Researcher: The target is a thioesterase from Phycisphaerae: MDKLCIKPIQDTIPLDGVPHNAPFQCAITVQEHQTSKEVNHINNIEYLRWVDKGSQLHCDACGWTRDTLLLNNVMWFVARHEIDYRAEATSKDTLLLTTWVDDIRRVKSWRTTQIHTLNTDATKKPRLICQCKTLWVLVDLETRRPTSVPTEMGTALQPLQQPRLVHP

The starting design is a 79-residue minibinder: MSEQEKRAHELMDLVHDRDDQVDDALEENGGDVNTPEAQELYRELKRYHNEFIEIAPDILSESVETISMLVEAVEELFN

This is the structural model for those sequences.
């Protein structure tokens, strides 16, 4: 069990407001140390930790693990996070992380990650509590400069964008 | 937050906006960096980037590094 208690799920849970038809999903189990004692809610920094790990797990599932990236002498670096905290959640909530790549443009890729609370009553819809858009840049580790995303990596990540359809 | 810090954050947004707009323009024109639109966007990107480097406080040093990395990638296309 990893420190963040986040695991990929096999059977996707349908969500409103997710434009990707095959997004990557993880279940999150909130740990008590991830909540604030003063206000009894999840510390905001934990959302970014889950976003980062979810992105890594998605890349792993696509065959582009950290080891594979290192063998190809490249690594993804975050250039920007845009995060909205939509609602509070506590350690009693079960969380679902959903992530997908929006586009890949030369050396960079935008990714959207959403975190929902799941309802114990299956007839009720999950609630969106956090949304993050992350700008990733692929860097060549020898030159320390941005490098183009290889076609096979871009295909494996299944970006939402078709070239002319996503950026009209 | 100081006026300098507010401007620094505004410049980060402006640089990211121009970076996206360069990509938009190049995708629409088939990668032609020499169109008036592409050249104007690139000039604005460099101007905002230069101002950001000049005024960014030490607490934003990591942001300076990541933004400069993005701008360098655009510079390679235009030079």
């Amino acid at each position: 069990m990893d420190k963040l208690c986040i695991k990929p799920i096999q059977d996707t849970i349908p969500l409103d407001g997710v434009p990707h038809n095959a997004p990557f999903q993880c279940a999150i189990t909130v740990q008590e140390h991830q909540t604030s004692k003063e206000v009894n809610h999840i510390n905001n920094i934990e959302y970014l930790r889950w976003v980062d790990k979810g992105s890594q797990l998605h890349c792993d599932a696509c065959g582009w693990t950290r080891d594979t990236l290192l063998l190809n002498n490249v690594m993804w670096f975050v250039a920007r996070h845009e995060i909205d905290y939509r609602a509070e959640a506590t350690s009693k909530d079960t969380l679902l992380l959903t992530t997908w790549v929006d586009d890949i443009r030369r050396v960079k890729s935008w990714r959207t990650t959403q975190i929902h609370t799941l309802n114990t009553d299956a007839t009720k819809k999950p609630r969106l509590i956090c949304q993050c858009k992350t700008l990733w840049v692929l860097v060549d580790l020898e030159t320390r400069r941005p490098t183009s995303v290889p076609t096979e990596m871009g295909t494996a990540l299944q970006p939402l964008q078709q070239p002319r359809l996503v950026h009209p | 937050m100081s006026e300098q810090e507010k401007r620094a954050h505004e410049l980060m947004d402006l640089v990211h906006d121009r970076d996206d707009q360069v990509d938009d323009a190049l995708e629409e024109n088939g990668g032609d960096v020499n169109t008036p639109e592409a050249q104007e966007l690139y000039r604005e990107l460099k101007r905002y980037h230069n101002e950001f480097i000049e005024i960014a406080p030490d607490i934003l040093s990591e942001s300076v590094e990541t933004i400069s990395m993005l701008v360098e990638a655009v510079e390679e296309l235009f030079n």

Where does it sit?

Modeller: The structures and binding effects here all come from computation, not laboratory measurement. The site is a stretch of target strands and an adjoining loop. Binder helix 1 faces the positively charged Arg80, Arg105, Arg106 and Lys108. Helix 3 covers the nonpolar Ala79, Val137 and Pro146, with the target's Arg145 alongside.

Researcher: What does the binder substitution Asp24→Glu do?

Modeller: Asp24, on helix 1, forms a salt bridge with target Arg105. Lengthening it is predicted to impair binding relative to the start. Glu24 only grazes that arginine, which suggests that keeping the charge is not enough when the geometry changes.

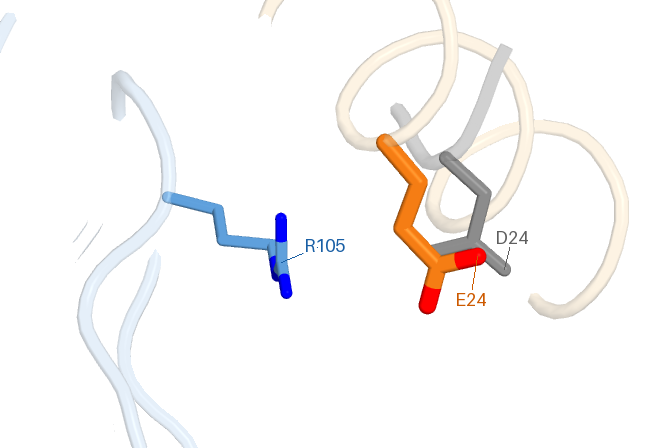
Asp24→Glu beside target Arg105, with the old side chain gray, the new one orange and target residues blue. In every panel, a dashed line is a polar contact in that particular model; the text follows the consensus of the predictions, so the two can differ.

Researcher: And Asp19→Phe?

Modeller: Asp19 pairs with target Lys108. This substitution is predicted to impair binding severely, and no reliable pose emerges. Phenylalanine may give up the salt bridge without gaining enough in return in this setting.

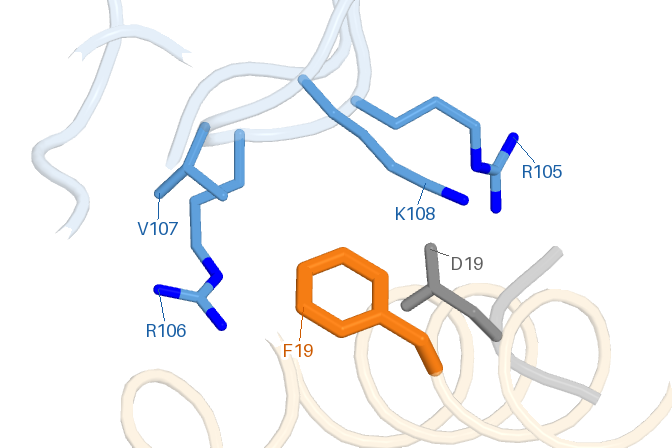
Asp19→Phe with target Arg105, Arg106, Val107 and Lys108.

Researcher: What about Asp19→Phe/Asp24→Glu/Ser61→Pro?

Modeller: The aspartates bridge to target Lys108 and Arg105, while Ser61, on helix 3, has no consistent partner. Predicted binding is greatly impaired, and the binder's placement is uncertain. Both aspartate substitutions are unfavorable alone, so the proline need not be responsible.

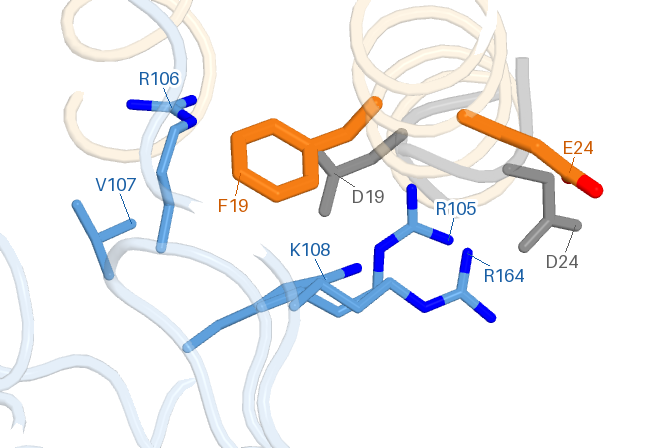
Asp19→Phe and Asp24→Glu near target Arg105, Lys108 and Arg164.

Researcher: How does Asp20→His fare?

Modeller: Asp20 also pairs with target Lys108. Histidine is predicted to impair binding. It merely brushes target Arg105, although binder Glu27 gains a salt bridge to target Arg164. A mostly neutral ring is probably a poor replacement for a carboxylate among these positive charges.

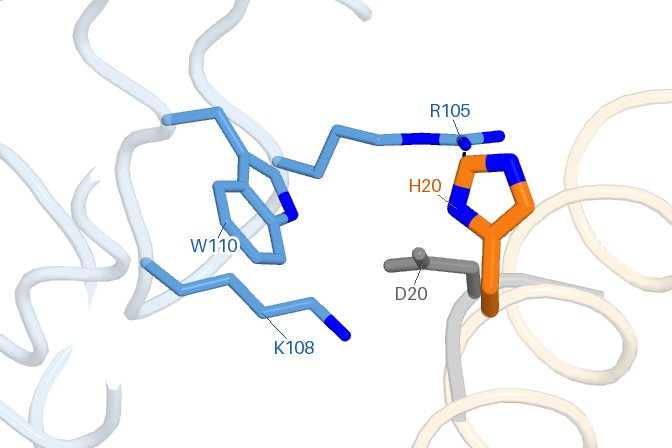
Asp20→His with target Arg105, Lys108 and Trp110.

Researcher: On helix 3, what happens with Val74→Trp?

Modeller: Val74 makes only glancing contact with target Arg106. Predicted binding is essentially unchanged, so the start remains the running best. Tryptophan rests against Arg106 and binder Glu27 pairs with target Arg164, but the binder loses salt bridges from Asp23 to Arg106 and from Glu72 and Glu76 to Arg145. The gains and losses plausibly cancel.

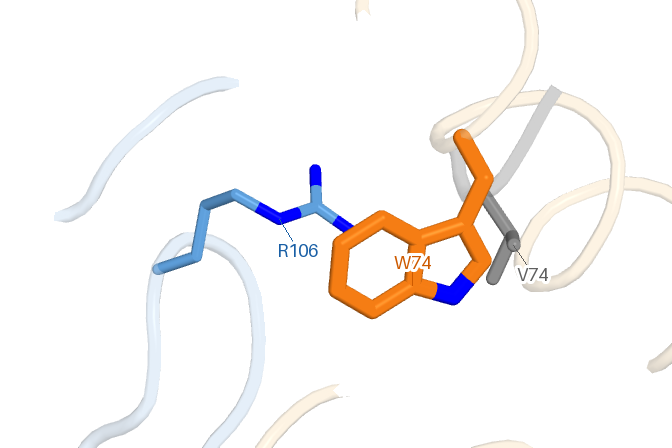
Val74→Trp beside target Arg106.

Researcher: And Asp24→Pro?

Modeller: This removes the aspartate paired with target Arg105, and is predicted to impair binding sharply. There is no dependable pose to inspect. Proline lacks the backbone hydrogen that a helix uses for hydrogen bonding, so it may distort helix 1.

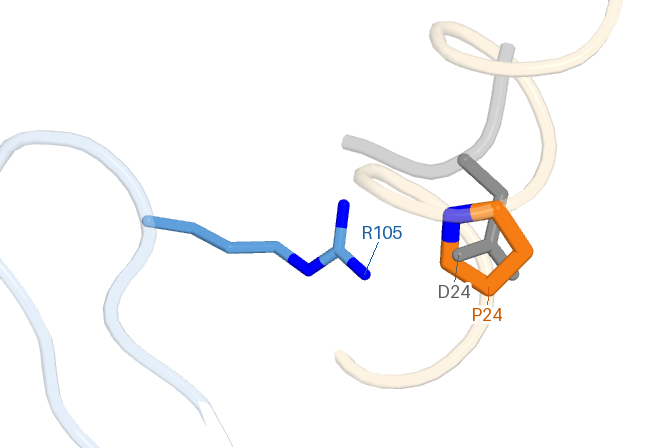
Asp24→Pro beside target Arg105.

Researcher: What comes of Met12→Tyr/His16→Phe/Glu76→Gly?

Modeller: Met12 skims target Arg80, His16 lies against it, and Glu76 bridges to target Arg145. Together the substitutions are predicted to impair binding, leaving the pose unresolved. The new rings might fit poorly near Arg80, or glycine might loosen helix 3, but their effects cannot be separated.

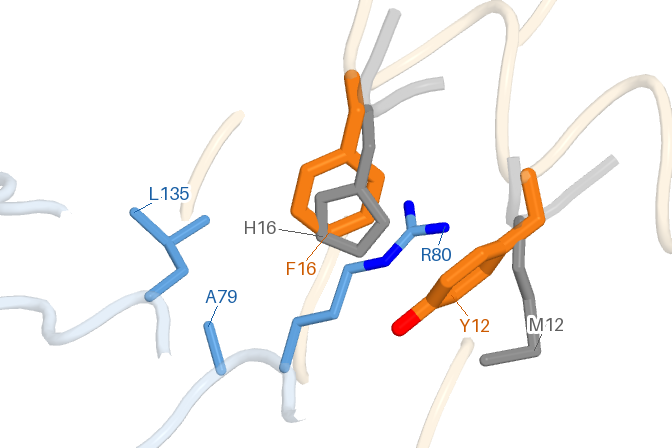
His16→Phe and Met12→Tyr with target Ala79, Arg80 and Leu135.

Researcher: What about Leu70→Gln?

Modeller: Leu70 sits against target Val137. The prediction is a large impairment of binding, with no trustworthy placement. Burying a polar amide without hydrogen-bond partners is costly, so this patch probably needs a hydrophobic side chain.

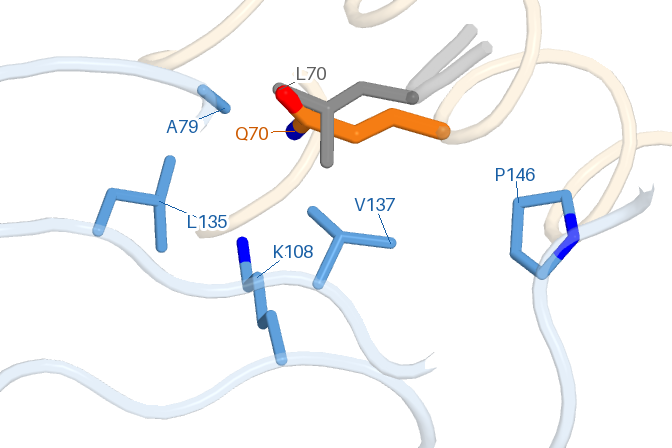
Leu70→Gln among target Ala79, Leu135, Val137 and Pro146.

Researcher: And Glu27→Ala/Leu70→Arg/Glu72→Asp?

Modeller: Glu27 and Glu72 pair with target Arg105 and Arg145 respectively, and Leu70 covers Val137. This variant is predicted to impair binding heavily, and its contacts cannot be assigned. I suspect the arginine, which brings positive charge to a nonpolar patch bordered by basic residues, though it is not tested alone.

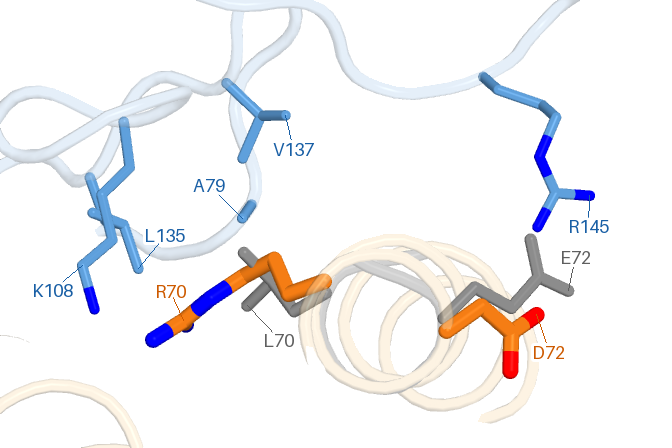
Leu70→Arg and Glu72→Asp with target Lys108, Val137 and Arg145.

Researcher: How does Asp23→Glu/Glu27→Asp/Ala73→Val compare?

Modeller: Asp23 bridges to target Arg106 and Lys108, Glu27 bridges to Arg105, and Ala73 meets Pro146. The combination is predicted to impair binding. Asp27 keeps its bridge and Val73 reaches target Val107 as well as Pro146, but Glu23 trades the salt bridges for a backbone hydrogen bond with Arg105. That trade may outweigh the added packing, although no substitution is isolated.

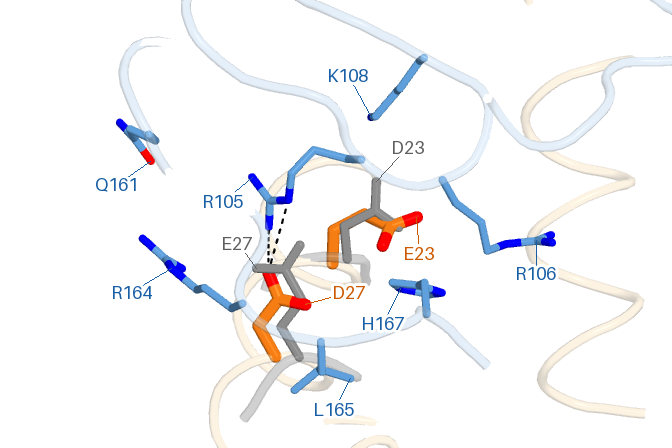
Asp23→Glu and Glu27→Asp near target Arg105, Arg106, Lys108 and Arg164.

Researcher: What does Met69→Gln do?

Modeller: Met69 leans on target Pro146. Glutamine is predicted to impair binding. It keeps that contact and adds a hydrogen bond to the backbone of target Arg144, so the contacts alone do not explain the result. Stripping water from the amide may cost more than the bond returns.

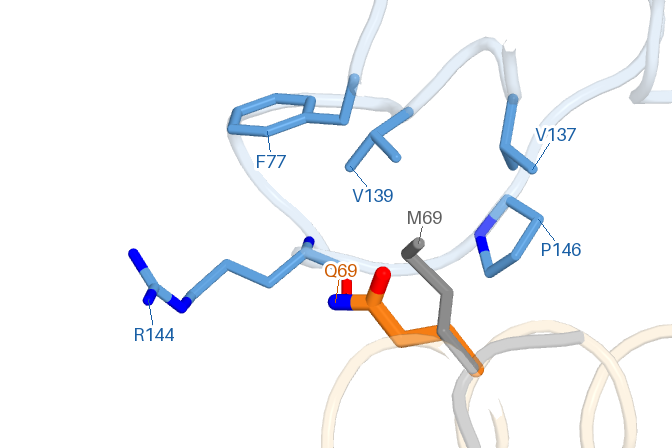
Met69→Gln with target Phe77, Val139, Arg144 and Pro146.

Researcher: And Glu76→Asn?

Modeller: Glu76 forms a salt bridge with target Arg145. The substitution is predicted to leave binding about the same, and is not kept. Asn76 hardly reaches Arg145, while binder His16 gains a hydrogen bond to target Arg80 and Glu27 meets target Arg164. The bridge seems dispensable, or these contacts compensate.

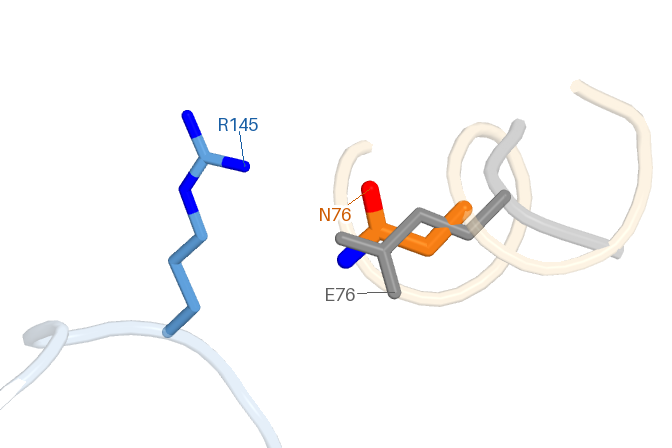
Glu76→Asn beside target Arg145.

Researcher: What about Met12→Tyr/Asp20→Glu/Asp23→Gln?

Modeller: Met12 lightly touches target Arg80, both aspartates pair with Lys108, and Asp23 also pairs with Arg106. Binding is predicted to be severely impaired, with no settled pose. Disturbing both aspartates may disrupt the pairing around Lys108, but the tyrosine could also contribute.

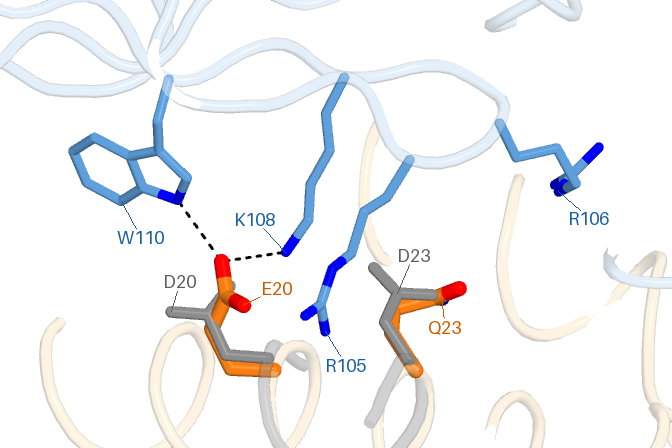
Asp20→Glu and Asp23→Gln with target Arg105, Arg106, Lys108 and Trp110.

Researcher: How does His16→Asp/Asp23→Met/Asp24→Ser fare?

Modeller: His16 rests on target Arg80, Asp23 bridges to Arg106 and Lys108, and Asp24 bridges to Arg105. This variant is predicted to improve binding and becomes the running best.

The binder shifts. Asp16 makes a salt bridge and a backbone hydrogen bond with target Lys108, Met23 lies along Arg106, and Ser24 grazes Arg164. Binder Met12 settles against Arg80 and Asp20 gains a bridge to Arg105. Against that, the binder loses the bridges from Glu27 to Arg105 and Glu72 to Arg145, plus Leu77's contact with Arg106, and its Asp13 nears the like-charged target Glu82. Asp16 may take over the pairing with Lys108, freeing position 23 for packing, but the credit belongs to the whole set.

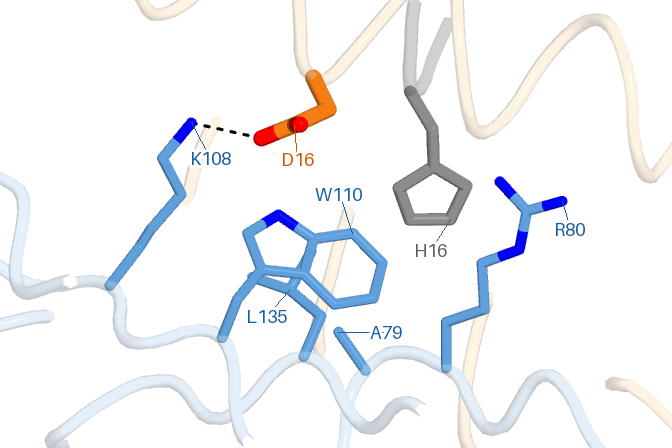
His16→Asp with target Arg80, Lys108 and Trp110.

Researcher: From that design, what does Met12→Tyr/Asp16→Phe/Leu70→Ser do?

Modeller: Here Met12 contacts target Arg80, Asp16 holds Lys108, and Leu70 nestles against Lys108, Val137 and Pro146. The variant is predicted to impair binding greatly, and no credible pose remains. Losing a salt bridge along with hydrophobic packing is a likely cause, though each substitution's share is unknown.

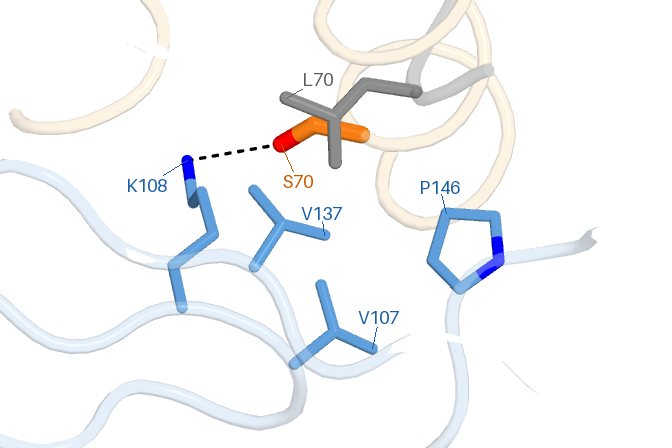
Leu70→Ser with target Val107, Lys108, Val137 and Pro146.

Researcher: And Asp19→Trp on the running best?

Modeller: Asp19 still pairs with target Lys108. Tryptophan is predicted to improve binding greatly, and is kept. Its ring spreads over target Arg106, Val107 and Lys108. Binder Asp20 and Glu27 gain salt bridges to Arg106 and Ser24 hydrogen-bonds to it, while Asp16 loses its backbone hydrogen bond with Lys108.

Arginine and lysine have long hydrocarbon stems that a broad ring can cover, and Asp16 may make the charge at position 19 expendable. Phenylalanine appears only in designs lacking Asp16, Met23 and Ser24, so its opposite outcome could reflect the ring, the surroundings or both.

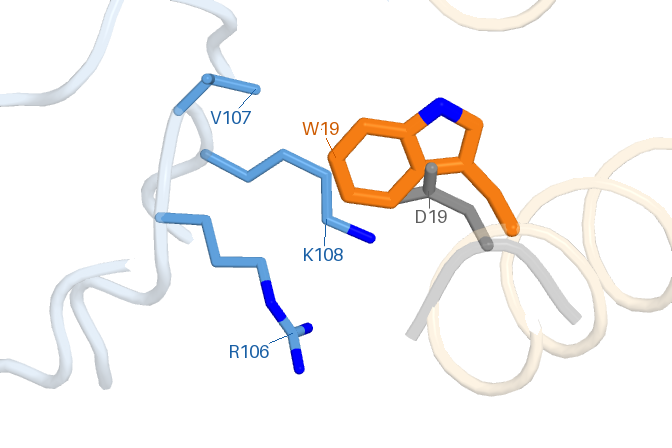
Asp19→Trp with target Arg106, Val107 and Lys108.

Researcher: Which design is best overall?

Modeller: It carries His16→Asp/Asp19→Trp/Asp23→Met/Asp24→Ser, and is predicted to bind far better than the start: MSEQEKRAHELMDLVDDRWDQVMSALEENGGDVNTPEAQELYRELKRYHNEFIEIAPDILSESVETISMLVEAVEELFN

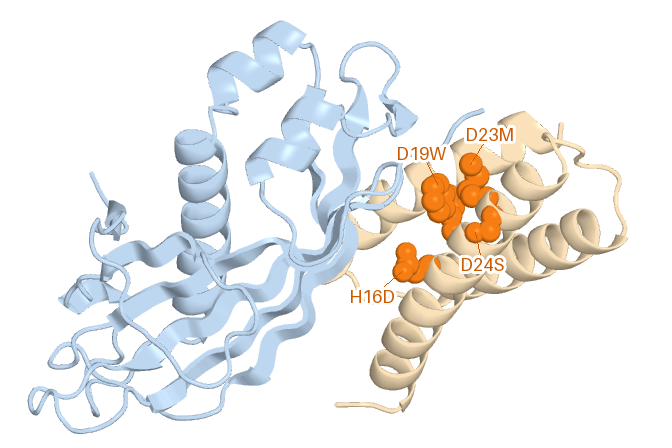
The final complex, with the target pale blue, the binder pale orange and side chains that differ from the start as orange spheres.

Researcher: What does this target want from a binder?

Modeller: On helix 1, the predictions favor a mix of negative charge and packing. Binder Asp16 and Asp20 pair with target Lys108, Asp20 also reaches Arg105 and Arg106, and Glu27 pairs with Arg106. In that setting, tryptophan at 19 covers the target's loop, while Met23 and a small polar Ser24 meet Arg106. Binder Met12 and Asp13 engage target Arg80.

On helix 3, they favor hydrophobic Met69 and Leu70, which join Thr66 and Ala73 over the target's nonpolar patch around Phe77, Val137 and Pro146. Positions 74 and 76 appear more tolerant.

They disfavor polar replacements at 69 and 70, histidine at 20, and proline or glutamate at 24. Phenylalanine at 19 is unfavorable in the starting design, so judge an aromatic ring there together with the acidic residues around it.